The target is a PRC-barrel domain protein from Planctomycetia.

Target sequence: MNRLRERLAGLAETRRHVHLTRRVAGGWEATGFVLAVGRRLVLLHQTRDFQLDGLLLLPLQDVARLRCTSVDRFAEKVFAGEGMLDQIGTDLDVSLEGIAPALDDLRRGGRFVVIECESRFDPEDDDFLIGPIVGLNVHEVAMRGFAPDGRWDRKRCRVALDSITQIQFDTPYIEAYRKYLAPPPLPRQLD

Starting binder sequence: MEEFEKKKKEFLKKAYELLKKGKMTRTMFKHELKGFLADYAPPEERKKYFRILMEIFRELESLVR

Folding the sequences together gives this model.
Amino acid sequence: MNRLRERLAGLAETRRHVHLTRRVAGGWEATGFVLAVGRRLVLLHQTRDFQLDGLLLLPLQDVARLRCTSVDRFAEKVFAGEGMLDQIGTDLDVSLEGIAPALDDLRRGGRFVVIECESRFDPEDDDFLIGPIVGLNVHEVAMRGFAPDGRWDRKRCRVALDSITQIQFDTPYIEAYRKYLAPPPLPRQLD
Amino acid sequence: MEEFEKKKKEFLKKAYELLKKGKMTRTMFKHELKGFLADYAPPEERKKYFRILMEIFRELESLVR
Repeated sequence: MNRLRERLAGLAETRRHVHLTRRVAGGWEATGFVLAVGRRLVLLHQTRDFQLDGLLLLPLQDVARLRCTSVDRFAEKVFAGEGMLDQIGTDLDVSLEGIAPALDDLRRGGRFVVIECESRFDPEDDDFLIGPIVGLNVHEVAMRGFAPDGRWDRKRCRVALDSITQIQFDTPYIEAYRKYLAPPPLPRQLD
Repeated sequence: MEEFEKKKKEFLKKAYELLKKGKMTRTMFKHELKGFLADYAPPEERKKYFRILMEIFRELESLVR
């Protein structure tokens, strides 16, 4: 843990591009610019096909391998040549101490998020949530999601904080919904 | 149930066409899949089908990479 954190901290100082392999079932490799690292989380500016794809929070405990190779240096060259370096980063101050304080900062910042619970052992426990945070305590986060066609879900969903393996915010996909969704229906307290 | 299988095939075909065009990400697929299952799958089977269709998507993704 300390070596990984120290290496990520060094890479964050120069905003290096990396590939991260993760210890989750069906785990997707994470790719992006390292923005910051804290006690329990790393923050990346994600990349996909030489495009920026929003912000990504990952638990350090789930990182299996950190690569910063010539492939990453080539990606850095592309982003520099395309004039995109000043787009890397975020103005939101998000705690990297743990999932709960990070989510609280995102909630207070008015962000819609994607939360994924990628099973660390049994793939049948995977879960996906998208939307605003509507409740948060030391054990769970509550969210109100929406369908791909913009219909708000009738009920909030609750997820244990310990099950969360990634959090995304400020992606183009999320922002399209945030800008164009109708206001949510007033919550009925019975939901 | 025959309606579910028909809709599932249509869903996967559309997802694959978008994936080939570079217009389908993991996040988009997961969101679309959850919406599809909410519309067409029995609640008690949604986690199972989410897993199965995610595995199929991983295979499709590898074919276009």

Every structure here is computed, and every statement about binding is a prediction rather than a measurement.

What does R26K + R58Q do, given that the binder's R26 rests against target W28 and its R58 against target G26? The mutant ranks better and becomes the reference. K26 keeps the W28 contact and forms salt bridges with target E116 and E118, despite the positive target R22 nearby. Q58 hydrogen-bonds to the G26 backbone and also reaches W28. Either substitution could account for the gain.

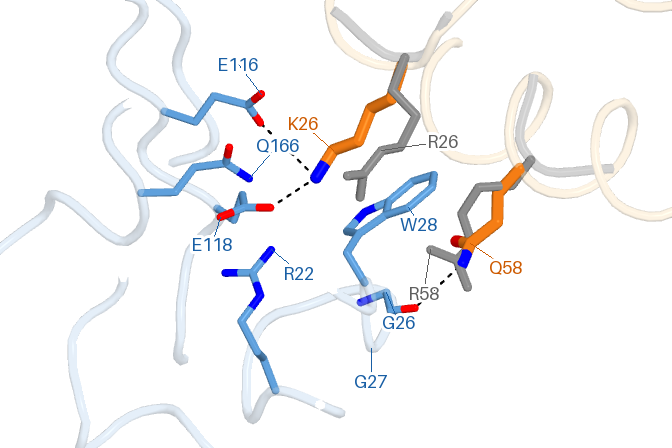
R26K + R58Q near target R22, G26, W28, E116 and E118, with old side chains gray, new ones orange and target residues blue. Dashes in these pictures mark polar contacts in a single prediction; the discussion ignores those that don't recur across predictions.

How does K26I fare, replacing the lysine that touches target W28, E116 and E118? Predicted binding is reduced. Isoleucine still meets W28 but cannot pair with the glutamates, which probably contributes to the loss.

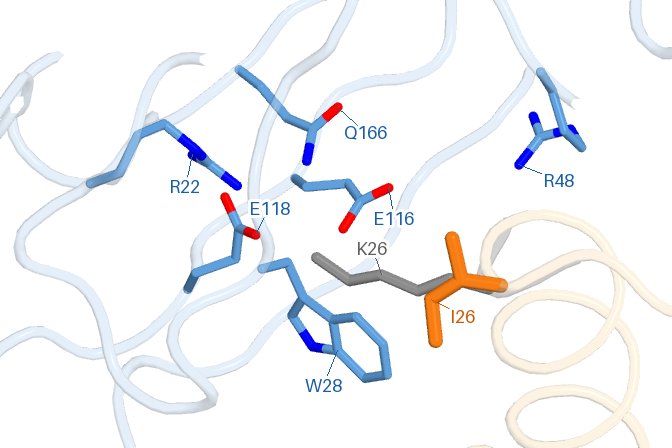
K26I beside target R22, W28, E116 and E118.

The binder's E32 lies against target P148, so what follows from E32H? Predicted binding is essentially unchanged, and E32 stays. Histidine touches the same proline, suggesting that this contact does not need a negative charge.

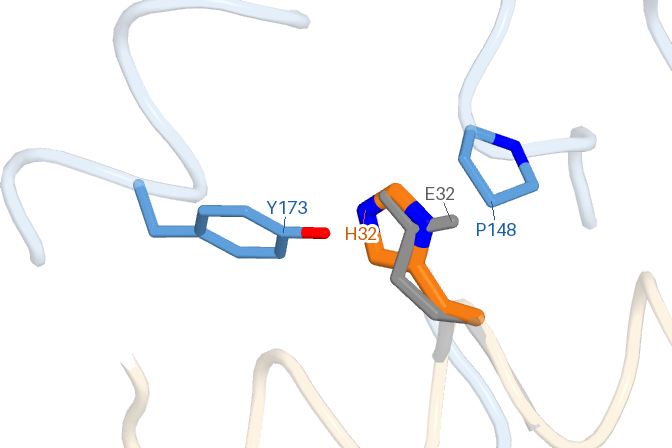
E32H with target P148 and Y173.

What about F57S, where the binder's third helix meets target W28? This mutant ranks worse. Serine makes no lasting target contact, and binder K26 loses its salt bridges. The large phenyl ring likely covers the tryptophan and helps seat the neighboring interface.

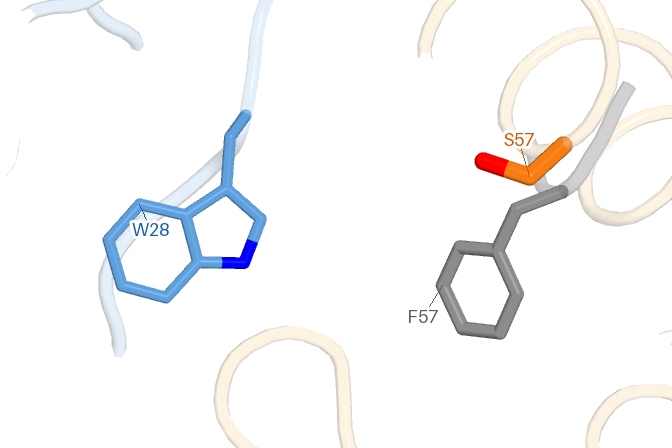
F57S and target W28.

Binder K34 pairs with target D127 and touches F128, hydrogen-bonding to its backbone, while binder R51 contacts P123 and pairs with E124. What comes of K34E + R51E? The result is a large predicted loss. E34 only grazes F128, and E51 has no stable partner. Repulsion from this acidic stretch of the target is a plausible cause, though the two effects cannot be separated.

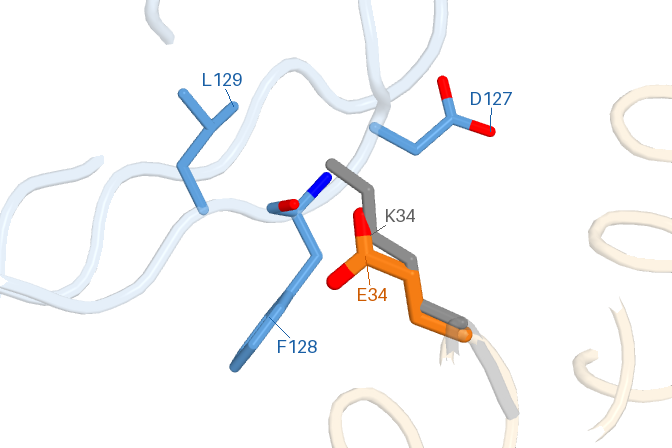
K34E near target D127, F128 and L129.

What is the effect of T27N, whose threonine nestles against target V114, F128 and Y173 and hydrogen-bonds to Q168? It is predicted to diminish binding sharply. Asparagine keeps the hydrogen bond but gives up the nonpolar contacts. The site seems to need threonine's compact, methyl-bearing shape as well as a polar group.

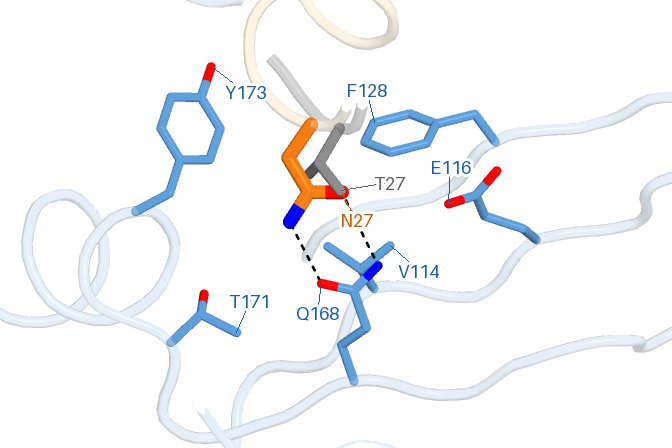
T27N among target V114, F128, Q168 and Y173.

Binder K47 only brushes target E124; where does K47N rank? It ranks about level with the reference, which is retained. N47 hydrogen-bonds to the backbone of target P123, E124 and D126, but binder K30 and F50 lose their contacts with D126. The gains and losses may cancel.

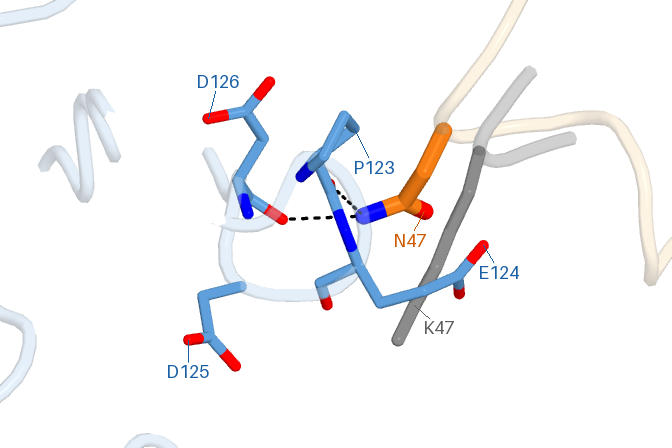
K47N alongside target P123, E124, D125 and D126.

Neither G22 nor D39 of the binder has a steady target contact in the reference. What does G22S + D39H bring? Predicted binding holds about even, and neither substitution is kept. S22 skims target R48 and D49, and H39 finds no lasting partner, consistent with both being peripheral.

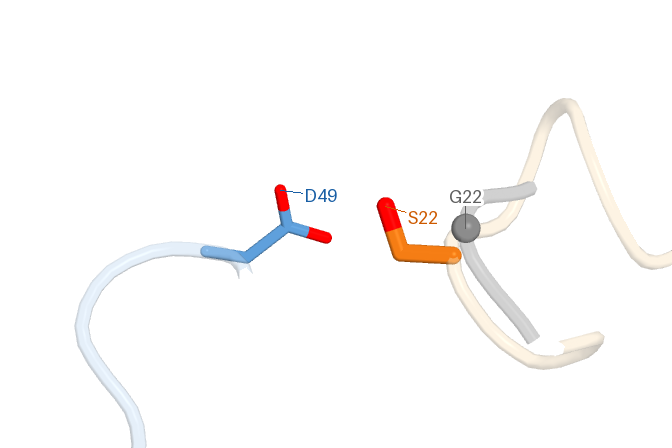
G22S with target D49.

What happens with K26Q + F50K, replacing the lysine paired with target E116 and E118 and the phenylalanine resting on target D126? The mutant ranks worse. Q26 retains only the W28 contact, while K50 hydrogen-bonds to the backbone of target E124 and D126. Losing the salt bridges echoes K26I, but F50K may share responsibility.

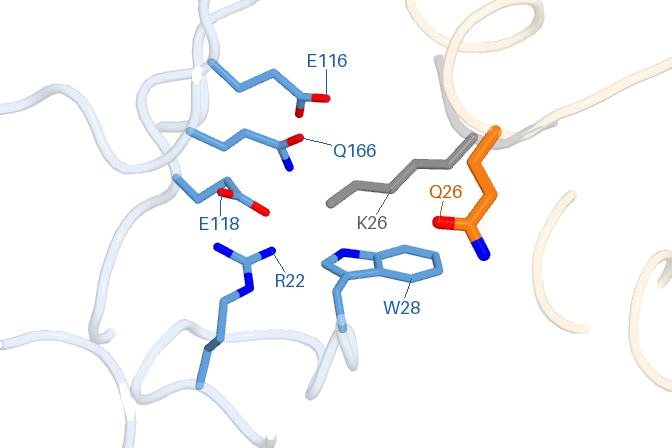
K26Q near target W28, E116 and E118.

Binder K30 touches target F128 and forms salt bridges with E116 and D126. How does K30A compare? Predicted binding is improved, and this mutant, carrying R26K + K30A + R58Q, is the new reference. Alanine keeps only the F128 contact, while binder K47 now engages target E124, the D126 backbone and D127. A small, helix-friendly residue may let the surfaces settle together better, outweighing the lost salt bridges.

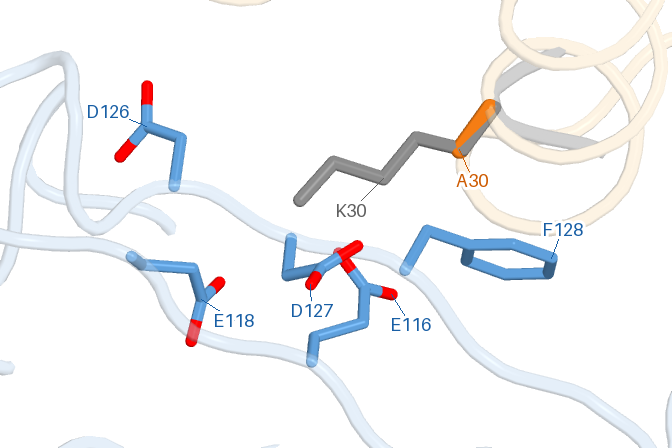
K30A with target E116, D126, D127 and F128.

With binder K47 so placed, and F50 against target D126 and F128, what does K47M + F50I do? It gives a predicted loss. M47 keeps only E124, and I50 only D126. The missing polar bonds at 47, the missing aromatic contact at 50, or both could be responsible.

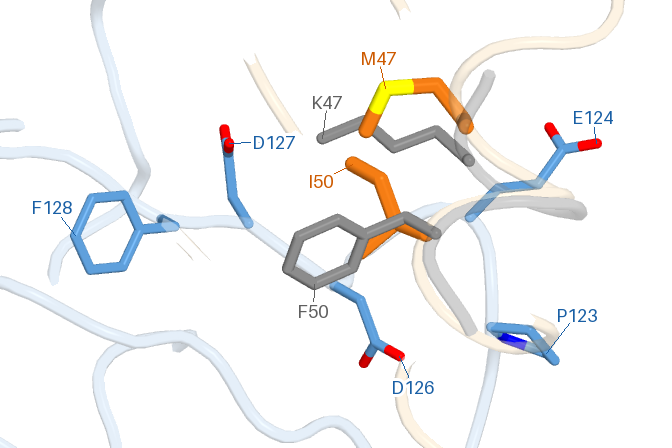
K47M + F50I beside target E124, D126, D127 and F128.

The binder's M28 leans on target Y173, so how does M28L turn out? It ranks far worse. Leucine still touches Y173, although binder T27 loses target V114 and binder R51 loses its hydrogen bond to the S119 backbone. These shifts hardly explain so large a drop; perhaps branched leucine fits less well than flexible methionine.

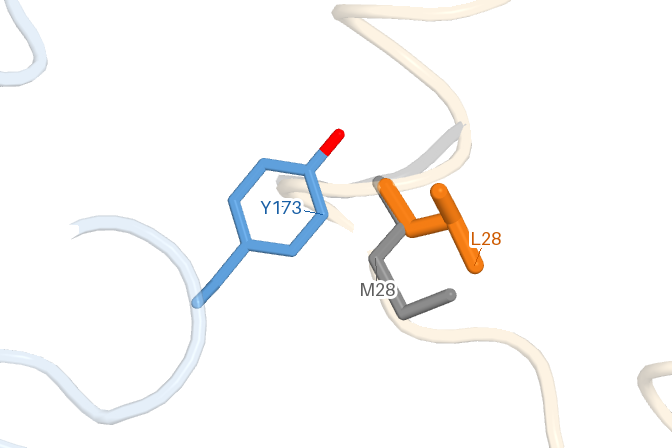
M28L and target Y173.

What results from K26R + R65K, changing the binder lysine at target W28, E116 and E118 along with a terminal arginine that has no steady target contact? Predicted binding is reduced. R26 keeps the W28 contact and the salt bridges, and K65 stays free, so the contacts offer no clear explanation. Lysine's slimmer tip may suit position 26, but R65K cannot be excluded.

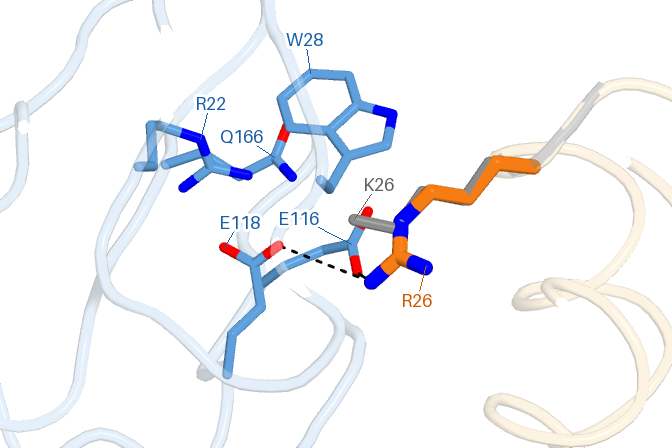
K26R near target R22, W28, E116 and E118.

Binder H31 sits among target F128, I130, F146, P148, Y173 and Y177, hydrogen-bonding to Y173 and the F146 backbone. What does H31Y do when combined with R65K at the free terminus? The predicted loss is large, and the binder can no longer be placed on the target with confidence. Tyrosine may be too big for the pocket and unable to reproduce histidine's hydrogen bonds, though it is not tested alone.

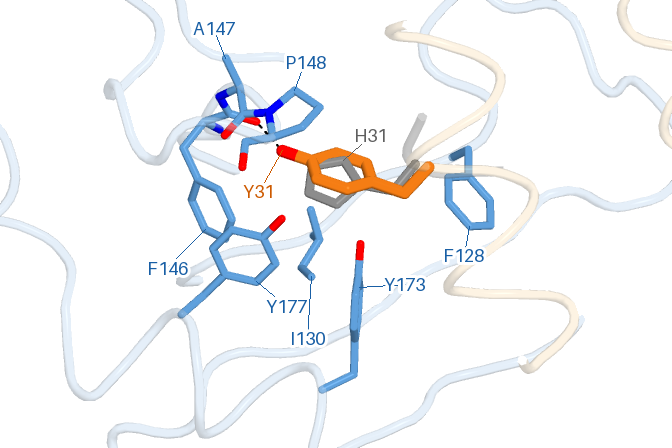
H31Y with target F128, I130, F146, P148, Y173 and Y177.

Binder Q58 touches target G26 and W28 and hydrogen-bonds to the G26 backbone; what is the effect of Q58R? Restoring arginine is predicted to diminish binding. It makes the same contacts, while binder F50 loses target D126. The reason is unclear, but this single substitution supports a contribution from R58Q to the earlier gain.

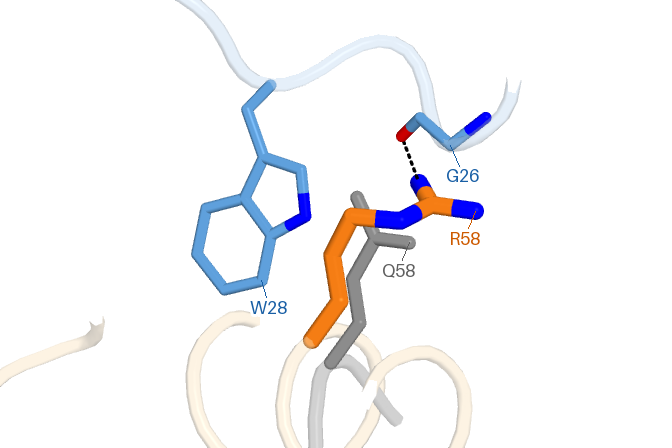
Q58R beside target G26 and W28.

How does K34Y fare in place of the lysine bonded to target D127 and the F128 backbone? It ranks far worse. Tyrosine makes only glancing contact with target D127, F128 and C157, and binder F50 loses D126. Together with the K34E + R51E mutant, this suggests that the site needs lysine's reach and positive charge.

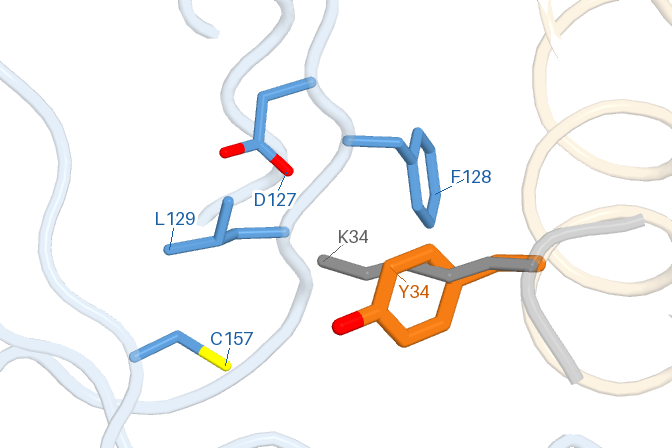
K34Y near target D127, F128 and C157.

The best design overall is R26K + K30A + R58Q, which ranks far better than the start and has a confidently predicted interface.

Its sequence: MEEFEKKKKEFLKKAYELLKKGKMTKTMFAHELKGFLADYAPPEERKKYFRILMEIFQELESLVR

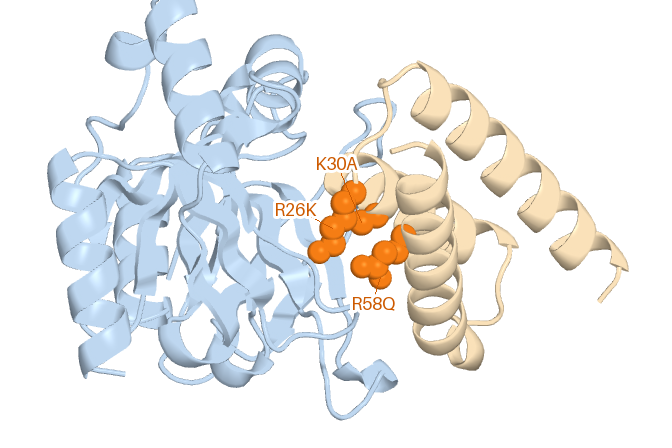
The final complex, with the target pale blue, the binder pale orange and side chains that differ from the start as orange spheres.

The predictions favor a binder whose second helix fits closely against the target's aromatic patch around F128 and Y173. On that helix, they favor histidine at 31 for the pocket, threonine at 27 for both nonpolar contact and the bond to target Q168, methionine at 28, and alanine over lysine at 30. Lysines at 26 and 34 complement target E116, E118 and D127.

On the binder's third helix, F57 and Q58 are favored beside target W28 and G26. K47, F50 and R51 line the target's acidic stretch from E124 to D127, though their individual value is less certain. Binder positions 22, 32 and 39 appear tolerant of the changes tried.

The predictions argue against acidic residues facing that stretch, uncharged replacements at 26 or 34, a small polar residue at 57 and probably a larger ring at 31. Even similar side chains, such as asparagine at 27 or leucine at 28, bring large predicted losses, and extra salt bridges do not guarantee a better rank.